Redesigning a minibinder against a putative transposase

The target is a putative transposase from Cyclobacteriaceae, or possibly one domain of it: MTDIFEPEGIYHIYNRAVGDEKLFKSDDNYFYFLEKFNNYLGNKVATLAYSLIPNHYHFLVKVNSGISDEQLVKAFSDFQNSYSKSYNKVFSRNGSLFQRKFKRKKIKSEEYLTRIIIYIHQNPVKHQLTKSPFEWRFSSFQAYLSDRSSKVSRELALEWFGGMEGFRIAHQENVEKYLPEDLLME

Our starting minibinder is: QKKLDFKAFKEAQFESFGGGFYEPDEKQKKKIISLVEKADDKEFIKKFKELFNNGKYSEALDVYYEYKN

The two are predicted to dock like this:
């Protein structure tokens, strides 16, 4: 479940907390996590989608030109270590927060790109945290519906869906059965 | 005693950064700065404002959480 990062490649990225631990215990943990991600990764990838769940995360990213696998792996490690240190301090905790290696899989087919975006946005529903992607505050779904300035790179993905109407209609379907199992990563 | 309204800050943080990975607008930035300026620690205020006004939001939040705790 670990592919090599290549410039311009699009990757589904996943990790989870160790054991029964949570990555997020309050709303502000989610916002802080996203800002940490931006600090370490914002100039190395374009973020196409994400979903933050209490014990795991998903990102779909496109690697920027000129960014090597080594640079991006280090940036992700530094991001996770930085969040972990702050988390452990705030919650009086010691030890690893994340599983040792994050998972990443290259999306090689354009038909899977829209499906993986939908899958990521539907992940909170799959985990019974909400009944609808519209109601989960900690995913990129809301950014796609909004005209606010966002660090989510919406324009490219919306073209794949054929615009906002296509985007909304496509998110009404459960897509898990139409994706290769290795792209699901849970 | 700390005079920063932590509940108001949390609300302003959500409005500014939100669930959609948003960039705060000028009004949202001014709201956050106005809340921070009510703190009882001048060094914290200076440090936070320097980071925040330069778009270093995670670093500003590190300073904020250190102050809060």

All the structures and shifts in binding that follow come from computation, not from measurement.

1. We begin with Phe17Asn and Glu59Lys. In the binder's first helix, Phe17 rests against target Glu35, while Glu59, in its fourth, grazes target Asn39. The mutant is predicted to bind far worse than its parent, the starting design. Asn17 meets target Phe31 and hydrogen-bonds to Glu35, but Lys59 finds no lasting partner. Losing the aromatic surface may be the cost, though we cannot separate the changes.

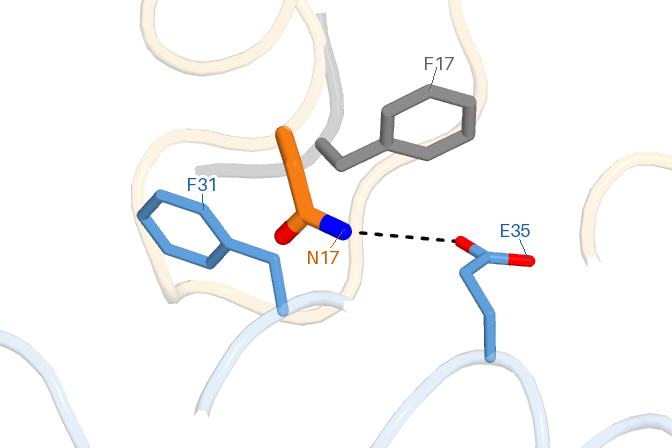
Phe17Asn beside target Phe31 and Glu35, with the old side chain gray, the new one orange and target residues blue. Only one of the repeated predictions is pictured each time, with dashes for its possible hydrogen bonds; the description keeps to bonds found in a majority of the models.

2. Next come Phe21Tyr, Tyr65Arg and Asn69Gln. Loop residue Phe21 nestles among target Leu34, Phe37, Asn38, Tyr50, Lys151 and Val152. Tyr65 touches target Tyr32 and hydrogen-bonds to Asp28, and the terminal Asn69 brushes target Val90. Predicted binding is much weaker, and the parent stays. This mutant cannot be placed reliably on the target, so contacts offer no explanation.

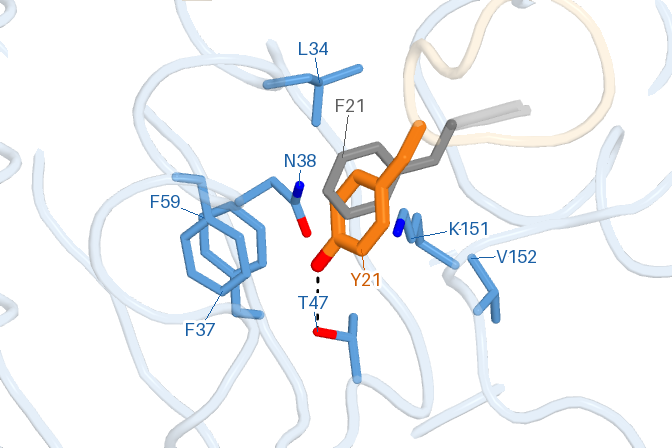
Phe21Tyr among target Leu34, Phe37, Asn38, Thr47, Phe59, Lys151 and Val152.

3. Leu61Phe alters a fourth-helix residue that lies against target Tyr32. Predicted affinity falls, so we keep leucine. The new ring still touches Tyr32, and no lost contact accounts for the result. Perhaps leucine's smaller, branched shape fits better here.

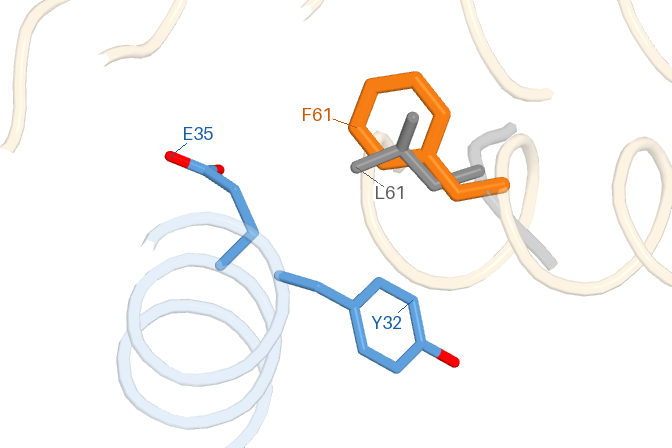
Leu61Phe next to target Tyr32 and Glu35.

4. Now take Gln13Asp, Glu59Arg and Leu61Arg. Gln13 and Glu59 only skim target Asp28 and Asn39, respectively, while Leu61 sits on target Tyr32. The mutant is far inferior by the score and is dropped. No dependable bound arrangement emerges. A charge in place of nonpolar Leu61 is one suspect, but that is a guess.

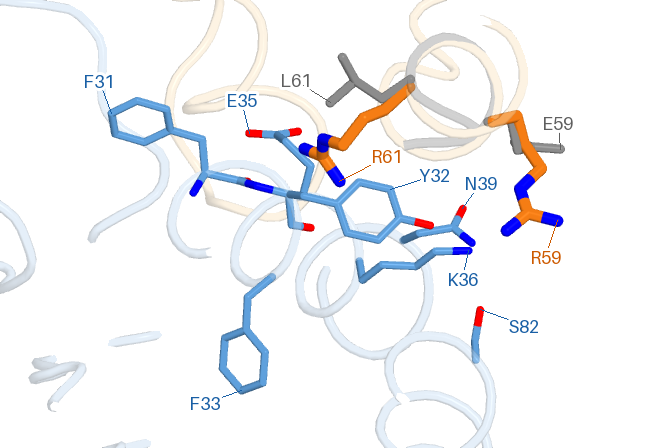
Leu61Arg and Glu59Arg, overlaid on the parent's pose, near target Phe31, Tyr32, Glu35, Lys36 and Asn39.

5. Asn69Leu replaces the binder's last residue, which scarcely reaches target Val90. The change is predicted to be helpful, and this mutant becomes the parent. Leu69 settles against target Lys89. Lysine has a long hydrocarbon stem beneath its charge, which probably suits a nonpolar neighbor.

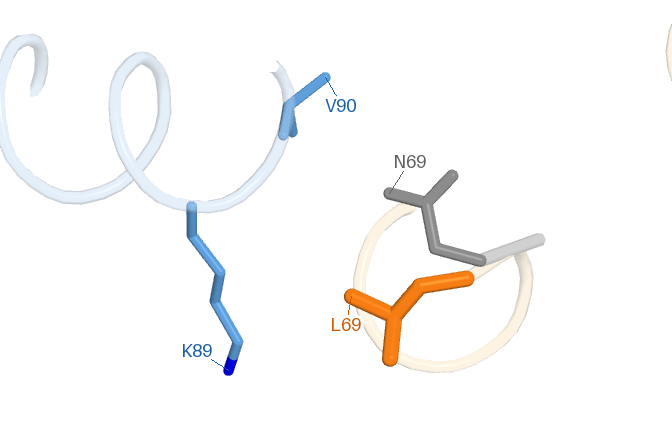
Asn69Leu beside target Lys89 and Val90.

6. This mutant combines Tyr22Phe, Lys46Glu and Ser58Ala. Loop residue Tyr22 lies on target Ala143, Ser146, Arg148 and Ser150 and hydrogen-bonds to the backbone of Gln142. Lys46, in the third helix, has no persistent target contact, and Ser58 touches target Glu35 and Lys36. Predicted binding is stronger, and all three changes carry forward. Phe22 keeps the ring's packing without the Gln142 bond, and Ala58 also reaches target Asn39. Alanine may steady the fourth helix, but the credit belongs to the set.

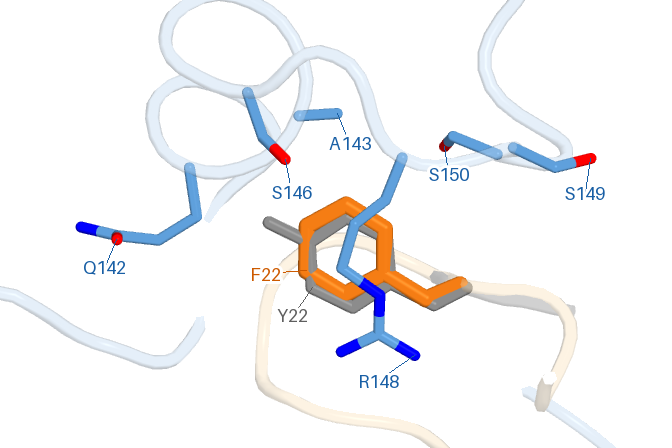
Tyr22Phe against target Gln142, Ala143, Ser146, Arg148, Ser149 and Ser150.

7. Consider Gln13Leu with Asp62Glu. In the current parent, Gln13 touches target Phe31, while Asp62 hydrogen-bonds to target Tyr32 and forms a salt bridge with Lys36. Predicted affinity rises, giving us a new parent. Leu13 stays on Phe31, and Glu62 keeps both polar links while also leaning on Tyr32. Binder Gly19 gains a backbone hydrogen bond to target Arg137. A greasier contact, a longer acid or both could be responsible.

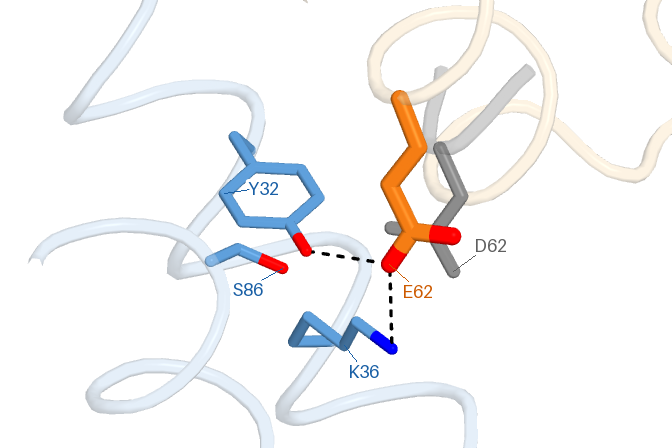
Asp62Glu with target Tyr32, Lys36 and Ser86.

8. We turn to Leu13Met, Tyr57Leu and Glu62Arg. Leu13 touches target Phe31, Tyr57 touches target Glu35, and Glu62 links target Tyr32 and Lys36. The combination is predicted to be very harmful, and we discard it. Met13 and Leu57 keep their partners, but Arg62 loses both links and puts a positive charge near Lys36. Repulsion is a likely contributor.

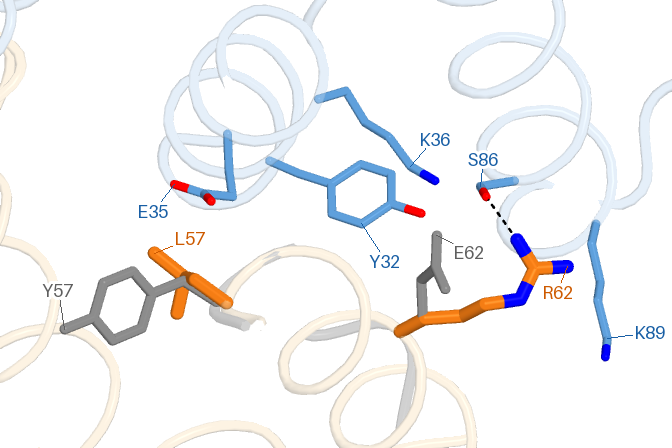
Glu62Arg and Tyr57Leu near target Tyr32, Glu35, Lys36, Ser86 and Lys89.

9. Phe21Leu and Leu69Tyr change the ring in the pocket around target Leu34 and Tyr50, and the terminal residue on target Lys89. Predicted affinity falls steeply, so the parent stands. Leu21 no longer reaches target Phe37 or Asn38, and its backbone loses hydrogen bonds to target Tyr50 and Ser150. Tyr69 shifts to target Val90 and Phe91. An underfilled pocket seems plausible, although either change could matter.

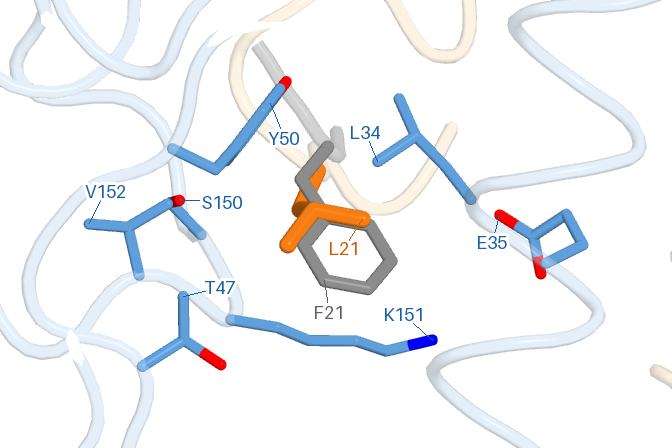
Phe21Leu among target Leu34, Glu35, Thr47, Tyr50, Ser150, Lys151 and Val152.

10. Here we have Phe21Tyr, Tyr57Ile and Tyr65Val. Phe21 occupies its pocket, Tyr57 meets target Glu35, and Tyr65 spans target Asp28, Tyr32 and Val90. By the score, this mutant is greatly inferior, and it is set aside. Tyr21 hydrogen-bonds to the backbone of target Asn38 but loses Phe37. Ile57 keeps its partner, whereas Val65 only grazes Val90. Both a hydroxyl in a largely nonpolar pocket and the missing ring at binder position 65 may hurt.

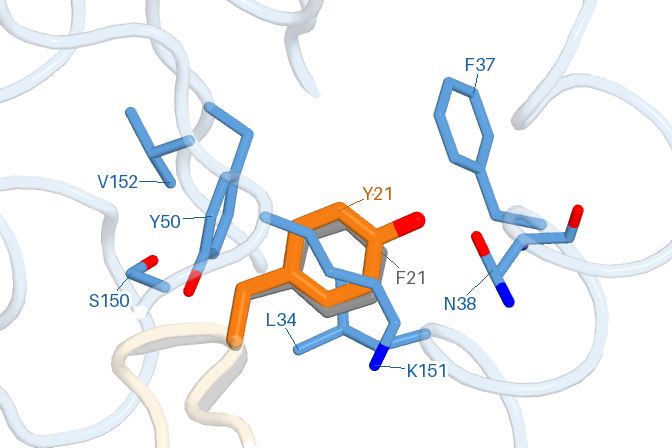
Phe21Tyr with target Leu34, Phe37, Asn38, Tyr50, Ser150, Lys151 and Val152.

11. Glu23His changes a loop residue that forms a salt bridge with target Lys151 and a backbone hydrogen bond with Ser149. Predicted binding is about the same, and we retain the parent. His23 hydrogen-bonds to target Glu35, lies against Lys151 and bonds through its backbone to Arg148. These contacts may offset the lost ones.

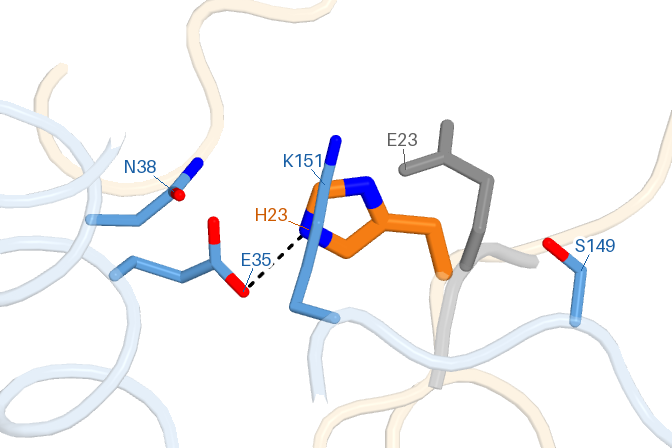
Glu23His near target Glu35, Asn38, Ser149 and Lys151.

12. Phe22Leu, Tyr57Arg and Glu62Leu arrive together. Phe22 covers the target patch that includes Ala143 and Ser150, Tyr57 meets target Glu35, and Glu62 holds target Tyr32 and Lys36. The mutant is predicted to bind much worse and is not kept. Leu22 loses Ser150, Arg57 comes near the like charge of target Lys151, and Leu62 gives up both polar links. Any of these might contribute.

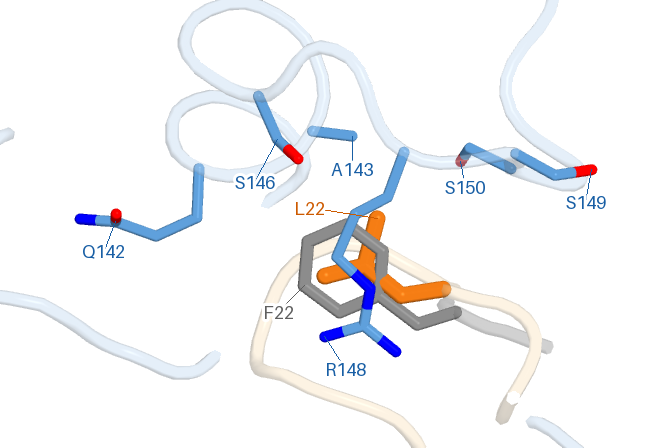
Phe22Leu against target Gln142, Ala143, Ser146, Arg148, Ser149 and Ser150.

13. Glu23Arg reverses the charge of the loop residue paired with target Lys151. It is predicted to be harmless but brings no clear gain, so glutamate stays. Arg23 preserves the backbone bond to target Ser149 and forms a salt bridge with target Glu35 instead. With both an acid and a base within reach, this position can apparently swap partners.

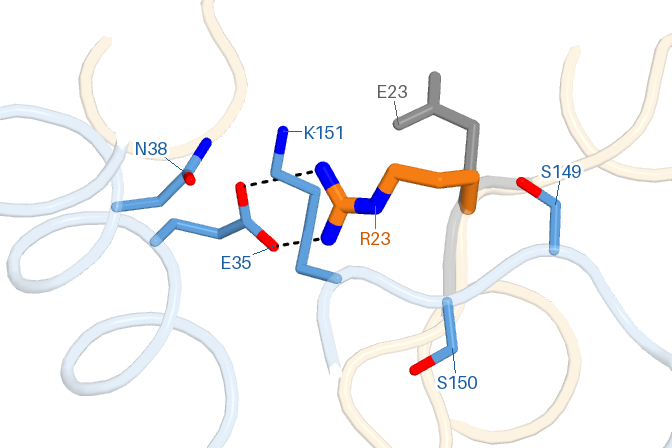
Glu23Arg near target Glu35, Asn38, Ser149, Ser150 and Lys151.

14. Now consider Phe14Ile, Gly18Ser and Leu61Tyr. In the first helix, Phe14 touches target Phe31, Arg137 and Phe138. Loop residue Gly18 skims Phe31, and Leu61 rests on target Tyr32. Predicted binding is weaker, leaving the parent in place. Ile14 moves to target Asp27 and Asp28, and Ser18 meets Phe138. Tyr61 hydrogen-bonds to Asp28, while binder Tyr65 loses that bond and its contact with Tyr32. The two binder tyrosines may compete, and the loss of Phe14 may also count.

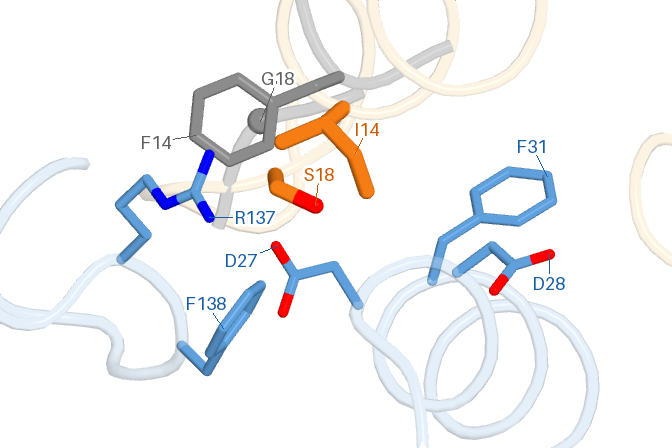
Phe14Ile and Gly18Ser with target Asp27, Asp28, Phe31, Arg137 and Phe138.

15. Leu61Gln and Leu69Val replace the leucines on target Tyr32 and Lys89, respectively. The pair is predicted to be harmful, and neither change is adopted. Gln61 keeps Tyr32, touches target Phe31 and hydrogen-bonds to Asp28, but binder Phe14 comes off Phe31 and Val69 has no stable partner. Valine may be too short, and glutamine may disturb the nonpolar packing nearby.

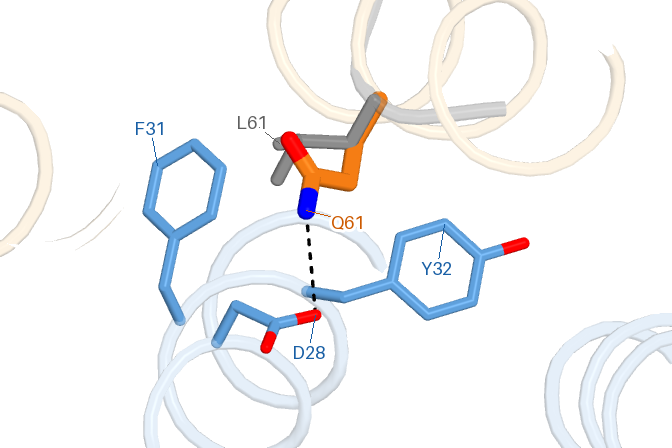
Leu61Gln beside target Asp28, Phe31 and Tyr32.

The best design overall is mutant 7, which carries Gln13Leu, Tyr22Phe, Lys46Glu, Ser58Ala, Asp62Glu and Asn69Leu. It is predicted to bind far better than the starting design, with a confidently modelled interface. Its sequence is: QKKLDFKAFKEALFESFGGGFFEPDEKQKKKIISLVEKADDKEFIEKFKELFNNGKYAEALEVYYEYKL

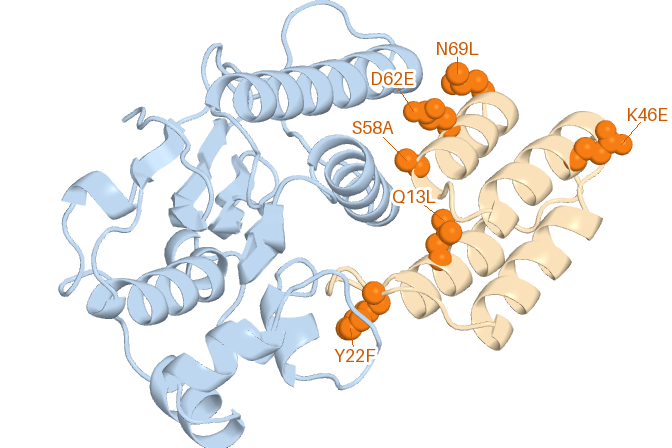
The final complex, with the target pale blue, the binder pale orange and side chains that differ from the start as orange spheres.

So what does this target want? The predictions favor a binder loop that hydrogen-bonds through its backbone to target Tyr50, Arg137 and Ser149 through Lys151. That loop presents Phe21 to the pocket and a second ring, Phe22, to the patch beside it. Binder position 23 is more forgiving, accepting glutamate, histidine or arginine. In the first helix, the favored design gathers nonpolar Leu13, Phe14 and Phe17 around target Phe31.

Along the binder's fourth helix and tail, the predictions favor a small residue at 58, leucine at 61 against target Tyr32, an acid at 62 for target Lys36, tyrosine at 65 for target Asp28, and leucine at 69 against target Lys89.

They argue against aromatic or polar replacements at binder position 61, losing the acid at 62, leucine or tyrosine at 21, and removing the rings at 14, 17, 22, 57 or 65. Apart from phenylalanine at 61, these warnings rest on combined changes, so each is tentative on its own.